A tryptophan in a loop of the target, a tegument protein, marks the site considered here, among other aromatic side chains and scattered charges. The binder is a helical miniprotein of 94 residues. The structures and every change in binding come from computation, not experiment.

Target sequence: MTEIEKLDAMLTELHVNHDLHRRFPEMDKDFSDKDWGWQVTVNDKNFGGNWDAICGYGSYGFKQGLLEVMGNIRDDNGVEGWLTAEQVVEIARKAGQQT

Starting binder: MKLREEDAKKIREKIDELIEKVIKKFPGVAPRILVELILKLIAKKHKEHVAEEPPDLDEDSPEYEAYIEAEVEYWLKLLDVILEEAEKAVEESQ

The two are predicted to dock like this:
Amino acid sequence: MTEIEKLDAMLTELHVNHDLHRRFPEMDKDFSDKDWGWQVTVNDKNFGGNWDAICGYGSYGFKQGLLEVMGNIRDDNGVEGWLTAEQVVEIARKAGQQT
Amino acid sequence: MKLREEDAKKIREKIDELIEKVIKKFPGVAPRILVELILKLIAKKHKEHVAEEPPDLDEDSPEYEAYIEAEVEYWLKLLDVILEEAEKAVEESQ
């Protein structure tokens, strides 16, 4: 099970409003040889607000199968990569507790 | 209509080169931001380019060759525009 699949399963079990999808389905390999990968988008005010996690070309940790997050889960408006699914959930859990 | 494989490969290589060029030019910007910007611009411009229905032309005809050449030229020009737009957008956001 990949880290993005683990994240999807964990958010489902936690009843977090989210979606798992391909990052650019119209930009598949016919327009590039790069693997754009998968994205989980989250919209849940009780679980870090609006944020996403990705694993694909251009994301930090992609070569290691690790996740990169961006959005309200982050205080500094940046991205954070090289994360496991468990680390992402913990970051989002803490963000929800502080708000 | 589908481009010939050799022409499609040329366009894919140009897209990959464009993405890598922008990533290298803006090393202080997380690559995902640059990739997402470029791909959204490509998708938008492609959707705006309603490729006319493939003409009902003999694939051996000079008219068919002219049509294919026009489509390839369109893509190459589009990618140059996208490079400029992406660079401007990043510069304005910094």
């Amino acid at each position: 099970m990949t880290e993005i699949e683990k994240l999807d399963a964990m958010l489902t079990e936690l009843h977090v409003n989210h979606d798992l999808h391909r990052r650019f389905p119209e930009m598949d390999k016919d327009f590039s040889d790069k693997d754009w990968g998968w994205q989980v988008t989250v919209n849940d005010k009780n679980f870090g607000g609006n944020w996403d996690a990705i694993c694909g070309y251009g994301s930090y940790g992609f070569k290691q199968g690790l996740l990169e997050v961006m959005g309200n889960i982050r205080d500094d408006n940046g991205v954070e990569g090289w994360l496991t699914a468990e680390q992402v959930v913990e970051i989002a859990r803490k963000a929800g507790q502080q708000t | 209509m589908k481009l010939r494989e050799e022409d499609a490969k040329k366009i894919r290589e140009k897209i990959d080169e464009l993405i890598e060029k922008v990533i290298k030019k803006f090393p202080g910007v997380a690559p995902r931001i640059l990739v997402e910007l470029i791909l959204k611009l490509i998708a938008k411009k492609h959707k705006e380019h309603v490729a006319e229905e493939p003409p009902d032309l003999d694939e051996d005809s000079p008219e068919y060759e002219a049509y294919i050449e026009a489509e390839v030229e369109y893509w190459l020009k589009l990618l140059d525009v996208i490079l400029e737009e992406a660079e401007k957008a990043v510069e304005e956001s910094q």

Each trial edits the baseline, the best design so far. Edited residues belong to the binder, and the partners they touch belong to the target.

The first trial is R12V+R32H. Binder Arg12 forms a salt bridge with target Asp33, while Arg32 pairs with Asp52 and Glu68 and lies against Ile54, Met70 and Val79. Predicted binding is essentially unchanged, so the baseline stays. The pose shifts, Val12 meets Phe31 and Lys34, and His32 hydrogen-bonds to Tyr60. The new arrangement may offset the lost salt bridges.

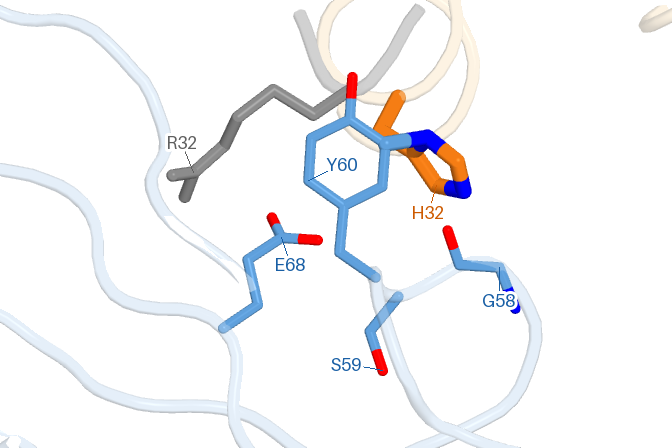
R32H near target Tyr60 and Glu68, with the old binder overlaid on the new pose, the old side chain gray, the new orange and target residues blue. In every panel, a dashed line is a polar contact in that particular model; some don't hold up in repeat predictions, and the text doesn't count them.

R32A+L39S+W75P alters Arg32 along with Leu39, which touches target Phe24, Met27 and Trp36, and Trp75, which touches Phe31. The edits are predicted to destabilize the complex severely. No reliable pose emerges, plausibly because large side chains vanish and proline disrupts the third helix.

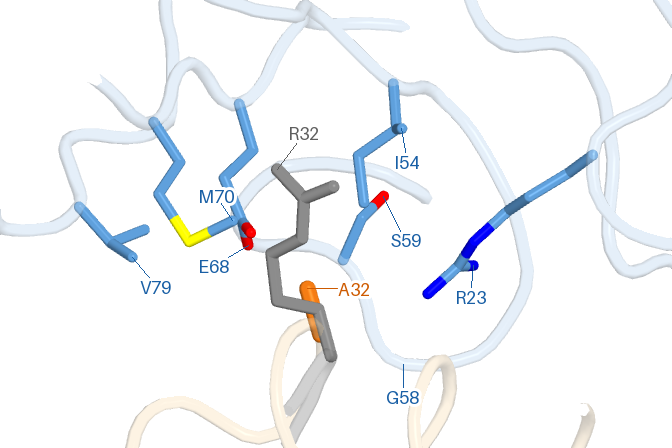
R32A near target Ile54, Glu68 and Met70.

R12Y+D16H+R32I replaces both arginines and binder Asp16, which hydrogen-bonds to target Ser32. Predicted binding diminishes sharply. The binder cannot be placed with confidence, perhaps because several polar links go at once.

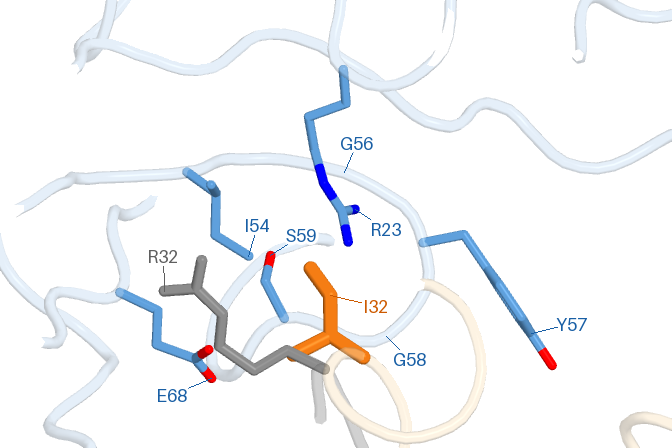
R32I overlaid on the earlier pose, near target Ile54 and Glu68.

R12Y+P31S changes Arg12, the partner of target Asp33, and Pro31, which rests on Gly58 and Tyr60. A large destabilization is predicted, and the pose is again uncertain. Tyrosine may fit poorly, or proline's rigidity may help start the second helix.

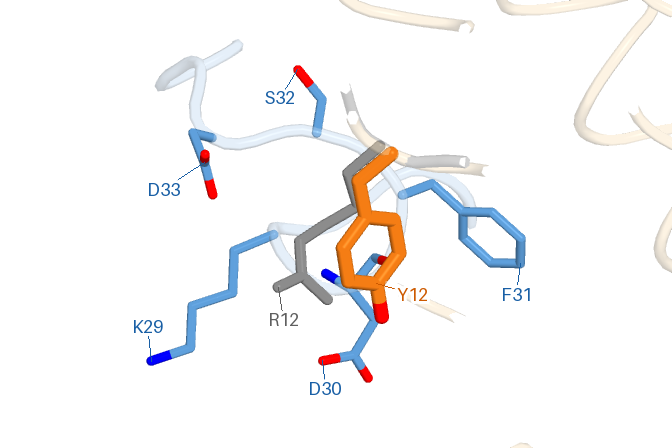
R12Y overlaid on the earlier pose, near target Phe31 and Asp33.

In I15L+A30W+L39Y, binder Ile15 starts against target Phe31, Ala30 against Tyr60 and Val79, and Leu39 against Phe24, Met27 and Trp36. The combination is predicted to diminish binding. Leu15 keeps its partner and Tyr39 adds a hydrogen bond to Trp36, but Trp30 finds no lasting contact, suggesting that its bulk suits this loop poorly.

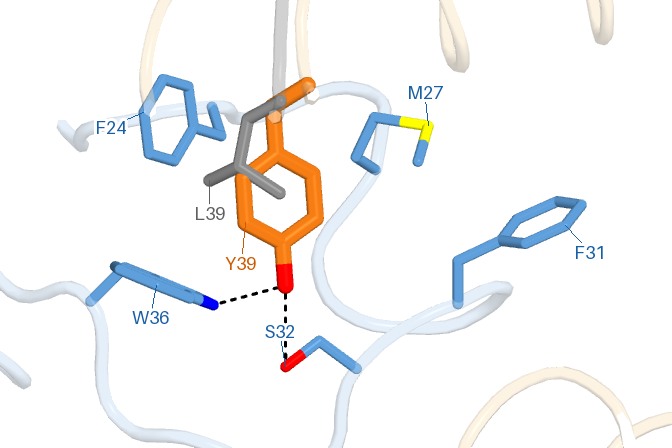
L39Y near target Phe24, Met27 and Trp36.

I19M+A43I changes Ile19, which touches target Trp36, and Ala43, which touches only Glu26. The pair is predicted to stabilize the complex greatly and becomes the baseline. Met19 lies against Tyr57, which also hydrogen-bonds to binder Asp16, and Ile43 spans Phe24, Glu26 and Met27. Isoleucine probably covers nonpolar surface beyond alanine's reach, although neither edit is tested alone.

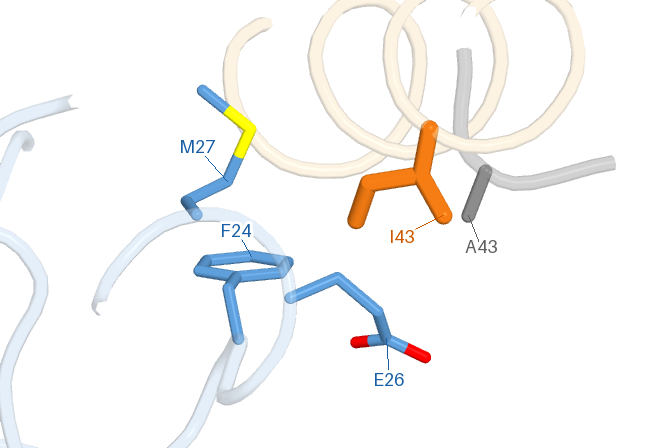
A43I near target Phe24, Glu26 and Met27.

I11T+R32Q affects Ile11, now against target Phe31, and Arg32, still paired with Asp52 and Glu68. Binding is predicted to diminish steeply, and no dependable pose is found. Glutamine lacks the charge for those acids, and threonine offers the ring less nonpolar surface, so either could contribute.

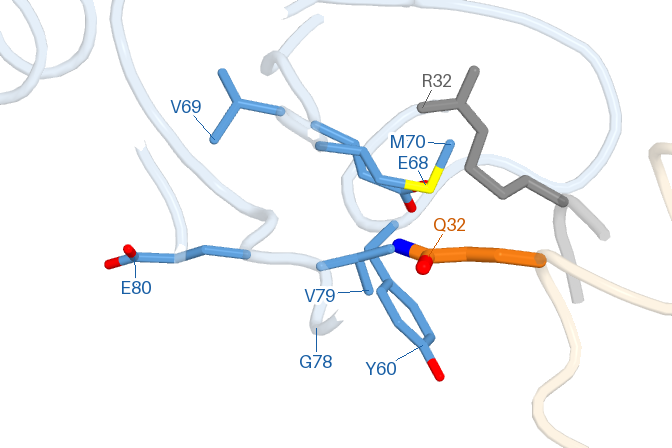
R32Q overlaid on the earlier pose, near target Glu68, Met70 and Val79.

M19I+I43M exchanges Met19, on target Tyr57, and Ile43, on Phe24, Glu26 and Met27. This is predicted to destabilize the complex. Met43 keeps the same partners, but Ile19 only grazes Trp36 and Tyr57, and binder Asp16 loses its hydrogen bond. Looser contact around Tyr57 may be responsible, as may methionine's flexibility.

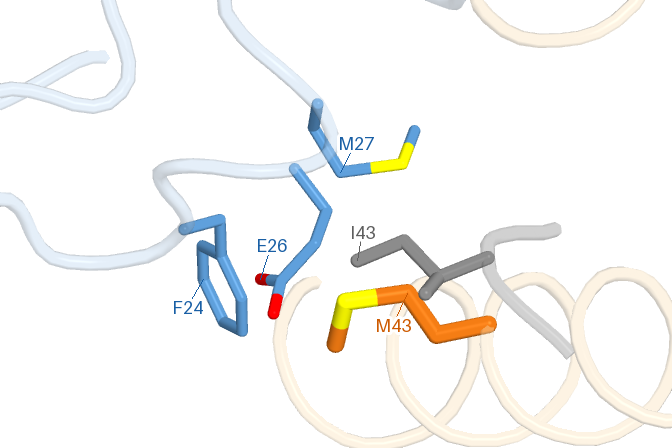
I43M near target Phe24, Glu26 and Met27.

R32N+V35T changes the salt-bridging Arg32 and Val35, which lies against target Tyr57. The prediction is for greatly diminished binding. Thr35 touches Tyr57 and Gly58, and Asn32 hydrogen-bonds to Glu68 but misses Asp52, Ile54 and Met70. A short, neutral amide seems a poor substitute for arginine.

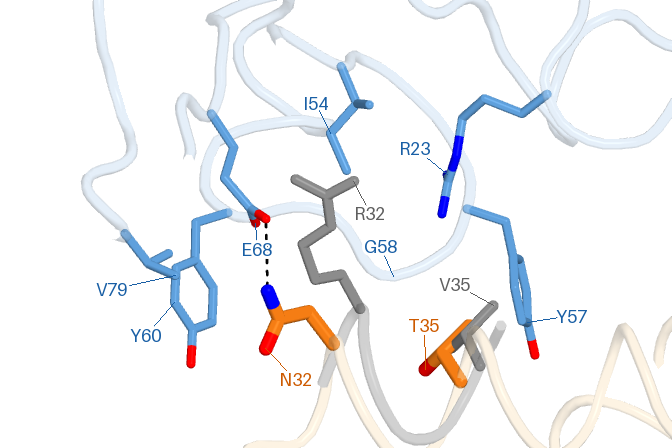
R32N+V35T near target Tyr57, Gly58 and Glu68.

A8I+P31V+L39F involves Ala8, which skims target Asp30 and Phe31, Pro31 on Tyr60, and Leu39 on Phe24, Met27 and Trp36. Together the edits are predicted to destabilize the complex. Ile8 remains peripheral and Phe39 keeps leucine's partners, but Val31 makes no steady contact. The pose shifts, and binder Asp16 and Met19 leave Tyr57, which may explain the loss.

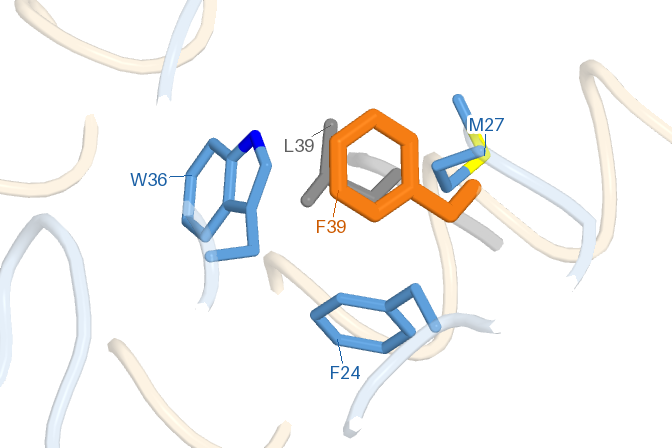
L39F near target Phe24, Met27 and Trp36.

P31N+R32E replaces Pro31, on target Tyr60, and Arg32, between Asp52 and Glu68. Severe destabilization is predicted, with no trustworthy pose. Glutamate would probably be repelled by both acids, and losing proline may add to the cost.

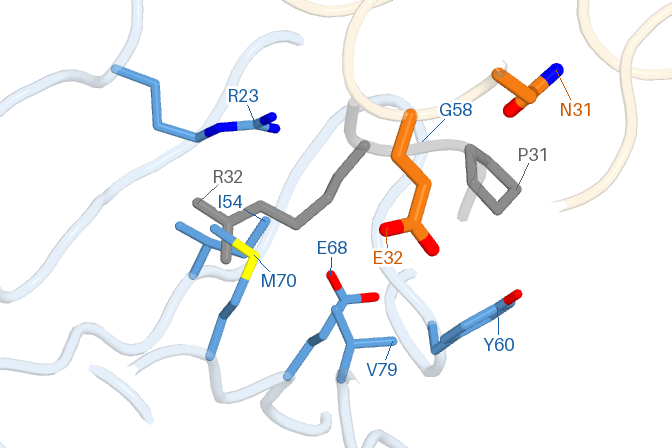
P31N+R32E overlaid on the earlier pose, near target Tyr60 and Glu68.

M19I+I43Y returns to Met19 on target Tyr57 and Ile43 on Phe24, Glu26 and Met27. It is predicted to diminish binding. Ile19 holds Tyr57, but Tyr43 touches only Glu26, which loses its salt bridge to binder Lys47. The ring may be the wrong shape for this patch.

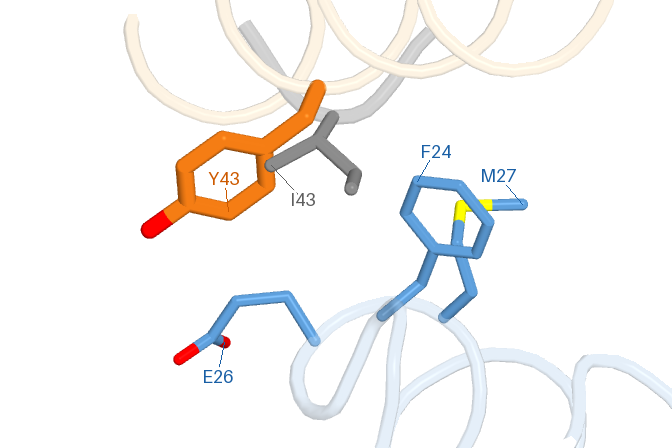
I43Y near target Phe24, Glu26 and Met27.

M1S+R12L changes Met1, which brushes target Asp30, and Arg12, which now pairs with Asp35 and touches Trp36. The edits are predicted to boost binding and are carried forward. Ser1 stays marginal, while Leu12 nestles among Phe31, Asp33, Lys34 and Trp36. Nonpolar packing here seems to outweigh the salt bridge.

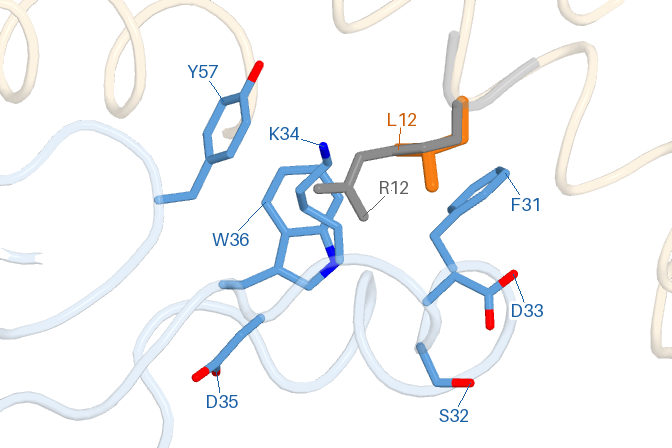
R12L near target Phe31, Lys34 and Trp36.

I11Y+L39I alters Ile11, on target Phe31, and Leu39, on Phe24, Met27 and Trp36. Predicted stability stays about level, and the baseline stands. Both new residues keep the old partners, suggesting some latitude in side-chain shape.

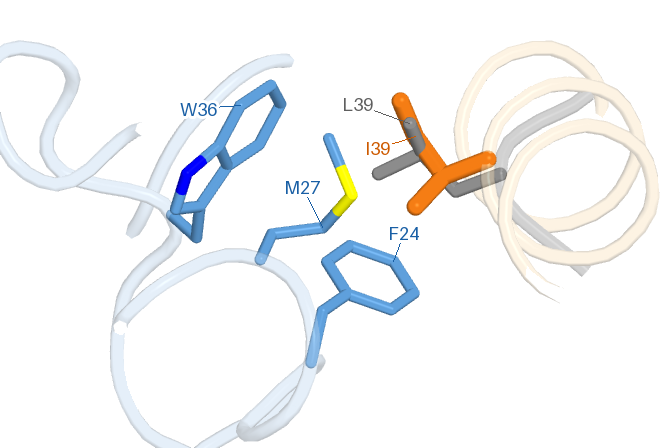
L39I near target Phe24, Met27 and Trp36.

A8P+R32K changes Ala8, now against target Phe31, and Arg32, which holds both acids and has a backbone hydrogen bond to Gly58. The complex is predicted to be destabilized. Lys32 keeps the salt bridge to Asp52 but loses that to Glu68 and the backbone bond. Its single amino group may not span the acids as arginine's broad tip does. Pro8 still touches Phe31 but could strain the first helix.

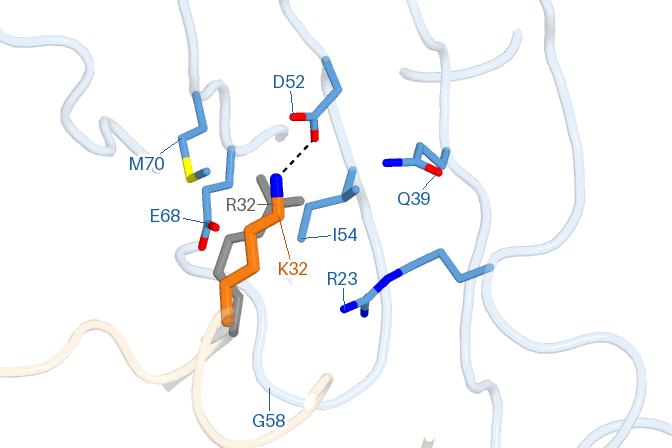
R32K near target Asp52, Gly58 and Glu68.

V35I+I43Q replaces Val35, on target Tyr57, and Ile43, on Phe24, Glu26 and Met27. Diminished binding is predicted. Ile35 adds Gly58, but Gln43 retains only Glu26, and the salt bridge from binder Lys47 disappears. A polar amide probably suits Phe24 and Met27 poorly.

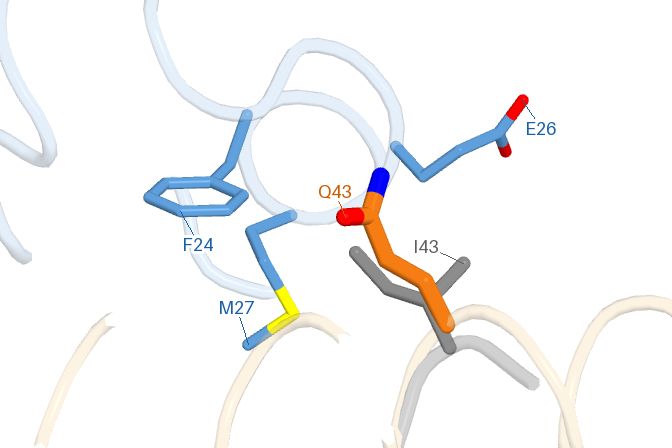
I43Q near target Phe24, Glu26 and Met27.

L3Y+L12I+M19V changes Leu3 on target Phe31, Leu12 among Phe31, Asp33, Lys34 and Trp36, and Met19 on Tyr57. The set is predicted to stabilize the complex and becomes the baseline. Tyr3 covers both Asp30 and Phe31, Ile12 keeps only Phe31 and Lys34, and Val19 stays on Tyr57. Tyrosine's wider face may help, but the contacts do not clearly explain the gain.

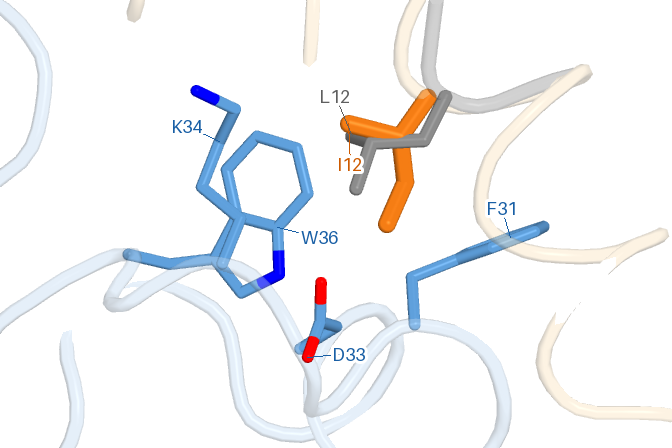
L12I near target Phe31, Lys34 and Trp36.

I12V+R32N+V35I alters Ile12 on target Phe31 and Lys34, Arg32 between the acids, and Val35 on Tyr57. These edits are predicted to diminish binding. Val12 and Ile35 retain their partners, while Asn32 hydrogen-bonds to Arg23 and touches Ile54. The missing salt bridges are the likeliest cause.

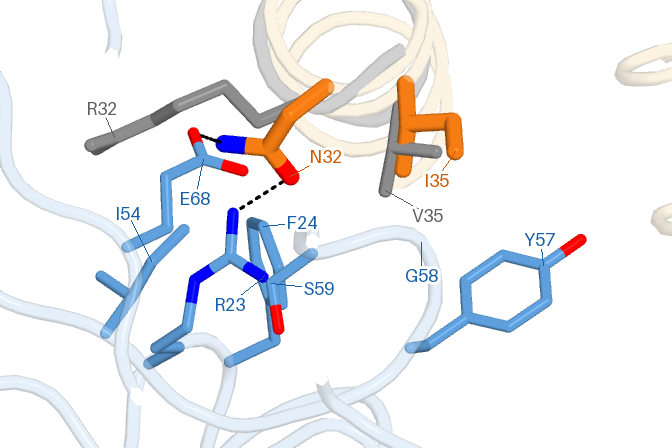
R32N+V35I near target Arg23, Ile54 and Tyr57.

The best design overall carries M1S+L3Y+R12I+I19V+A43I. It is predicted to bind far better than the start, with a confidently modelled interface.

Final binder: SKYREEDAKKIIEKIDELVEKVIKKFPGVAPRILVELILKLIIKKHKEHVAEEPPDLDEDSPEYEAYIEAEVEYWLKLLDVILEEAEKAVEESQ

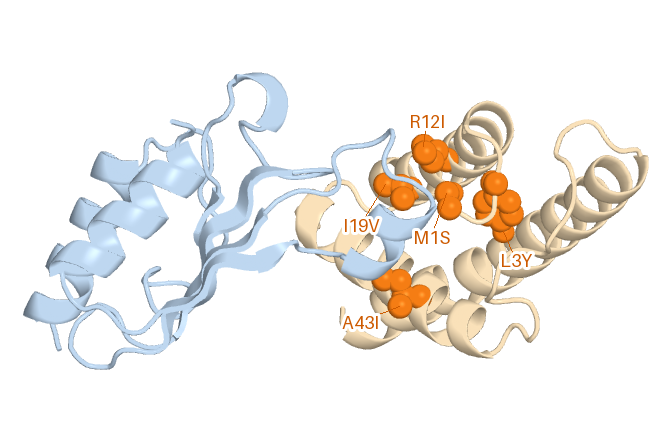
The final complex, with the target pale blue, the binder pale orange and side chains that differ from the start as orange spheres.

For this target, the predictions favor arginine at binder position 32, pairing with target Asp52 and Glu68 while lying across Ile54, Met70 and Val79. Every trial replacing it fares worse except the one with histidine, where the pose shifts, although all include other edits. They also favor nonpolar coverage of the target's aromatic residues: isoleucine at binder position 43 and leucine or isoleucine at 39 against Phe24, leucine or isoleucine at 12 with Tyr3 and Ile11 around Phe31, and valine or methionine at 19 beside Asp16 at Tyr57. Binder Glu36 and Lys47 supply further salt bridges, to target Arg23 and Glu26.

The less favored designs suggest what to avoid, though no edit is tested singly: replacing binder Pro31, an acid or short amide at 32, tyrosine at 12, tryptophan at 30, and tyrosine or glutamine at 43.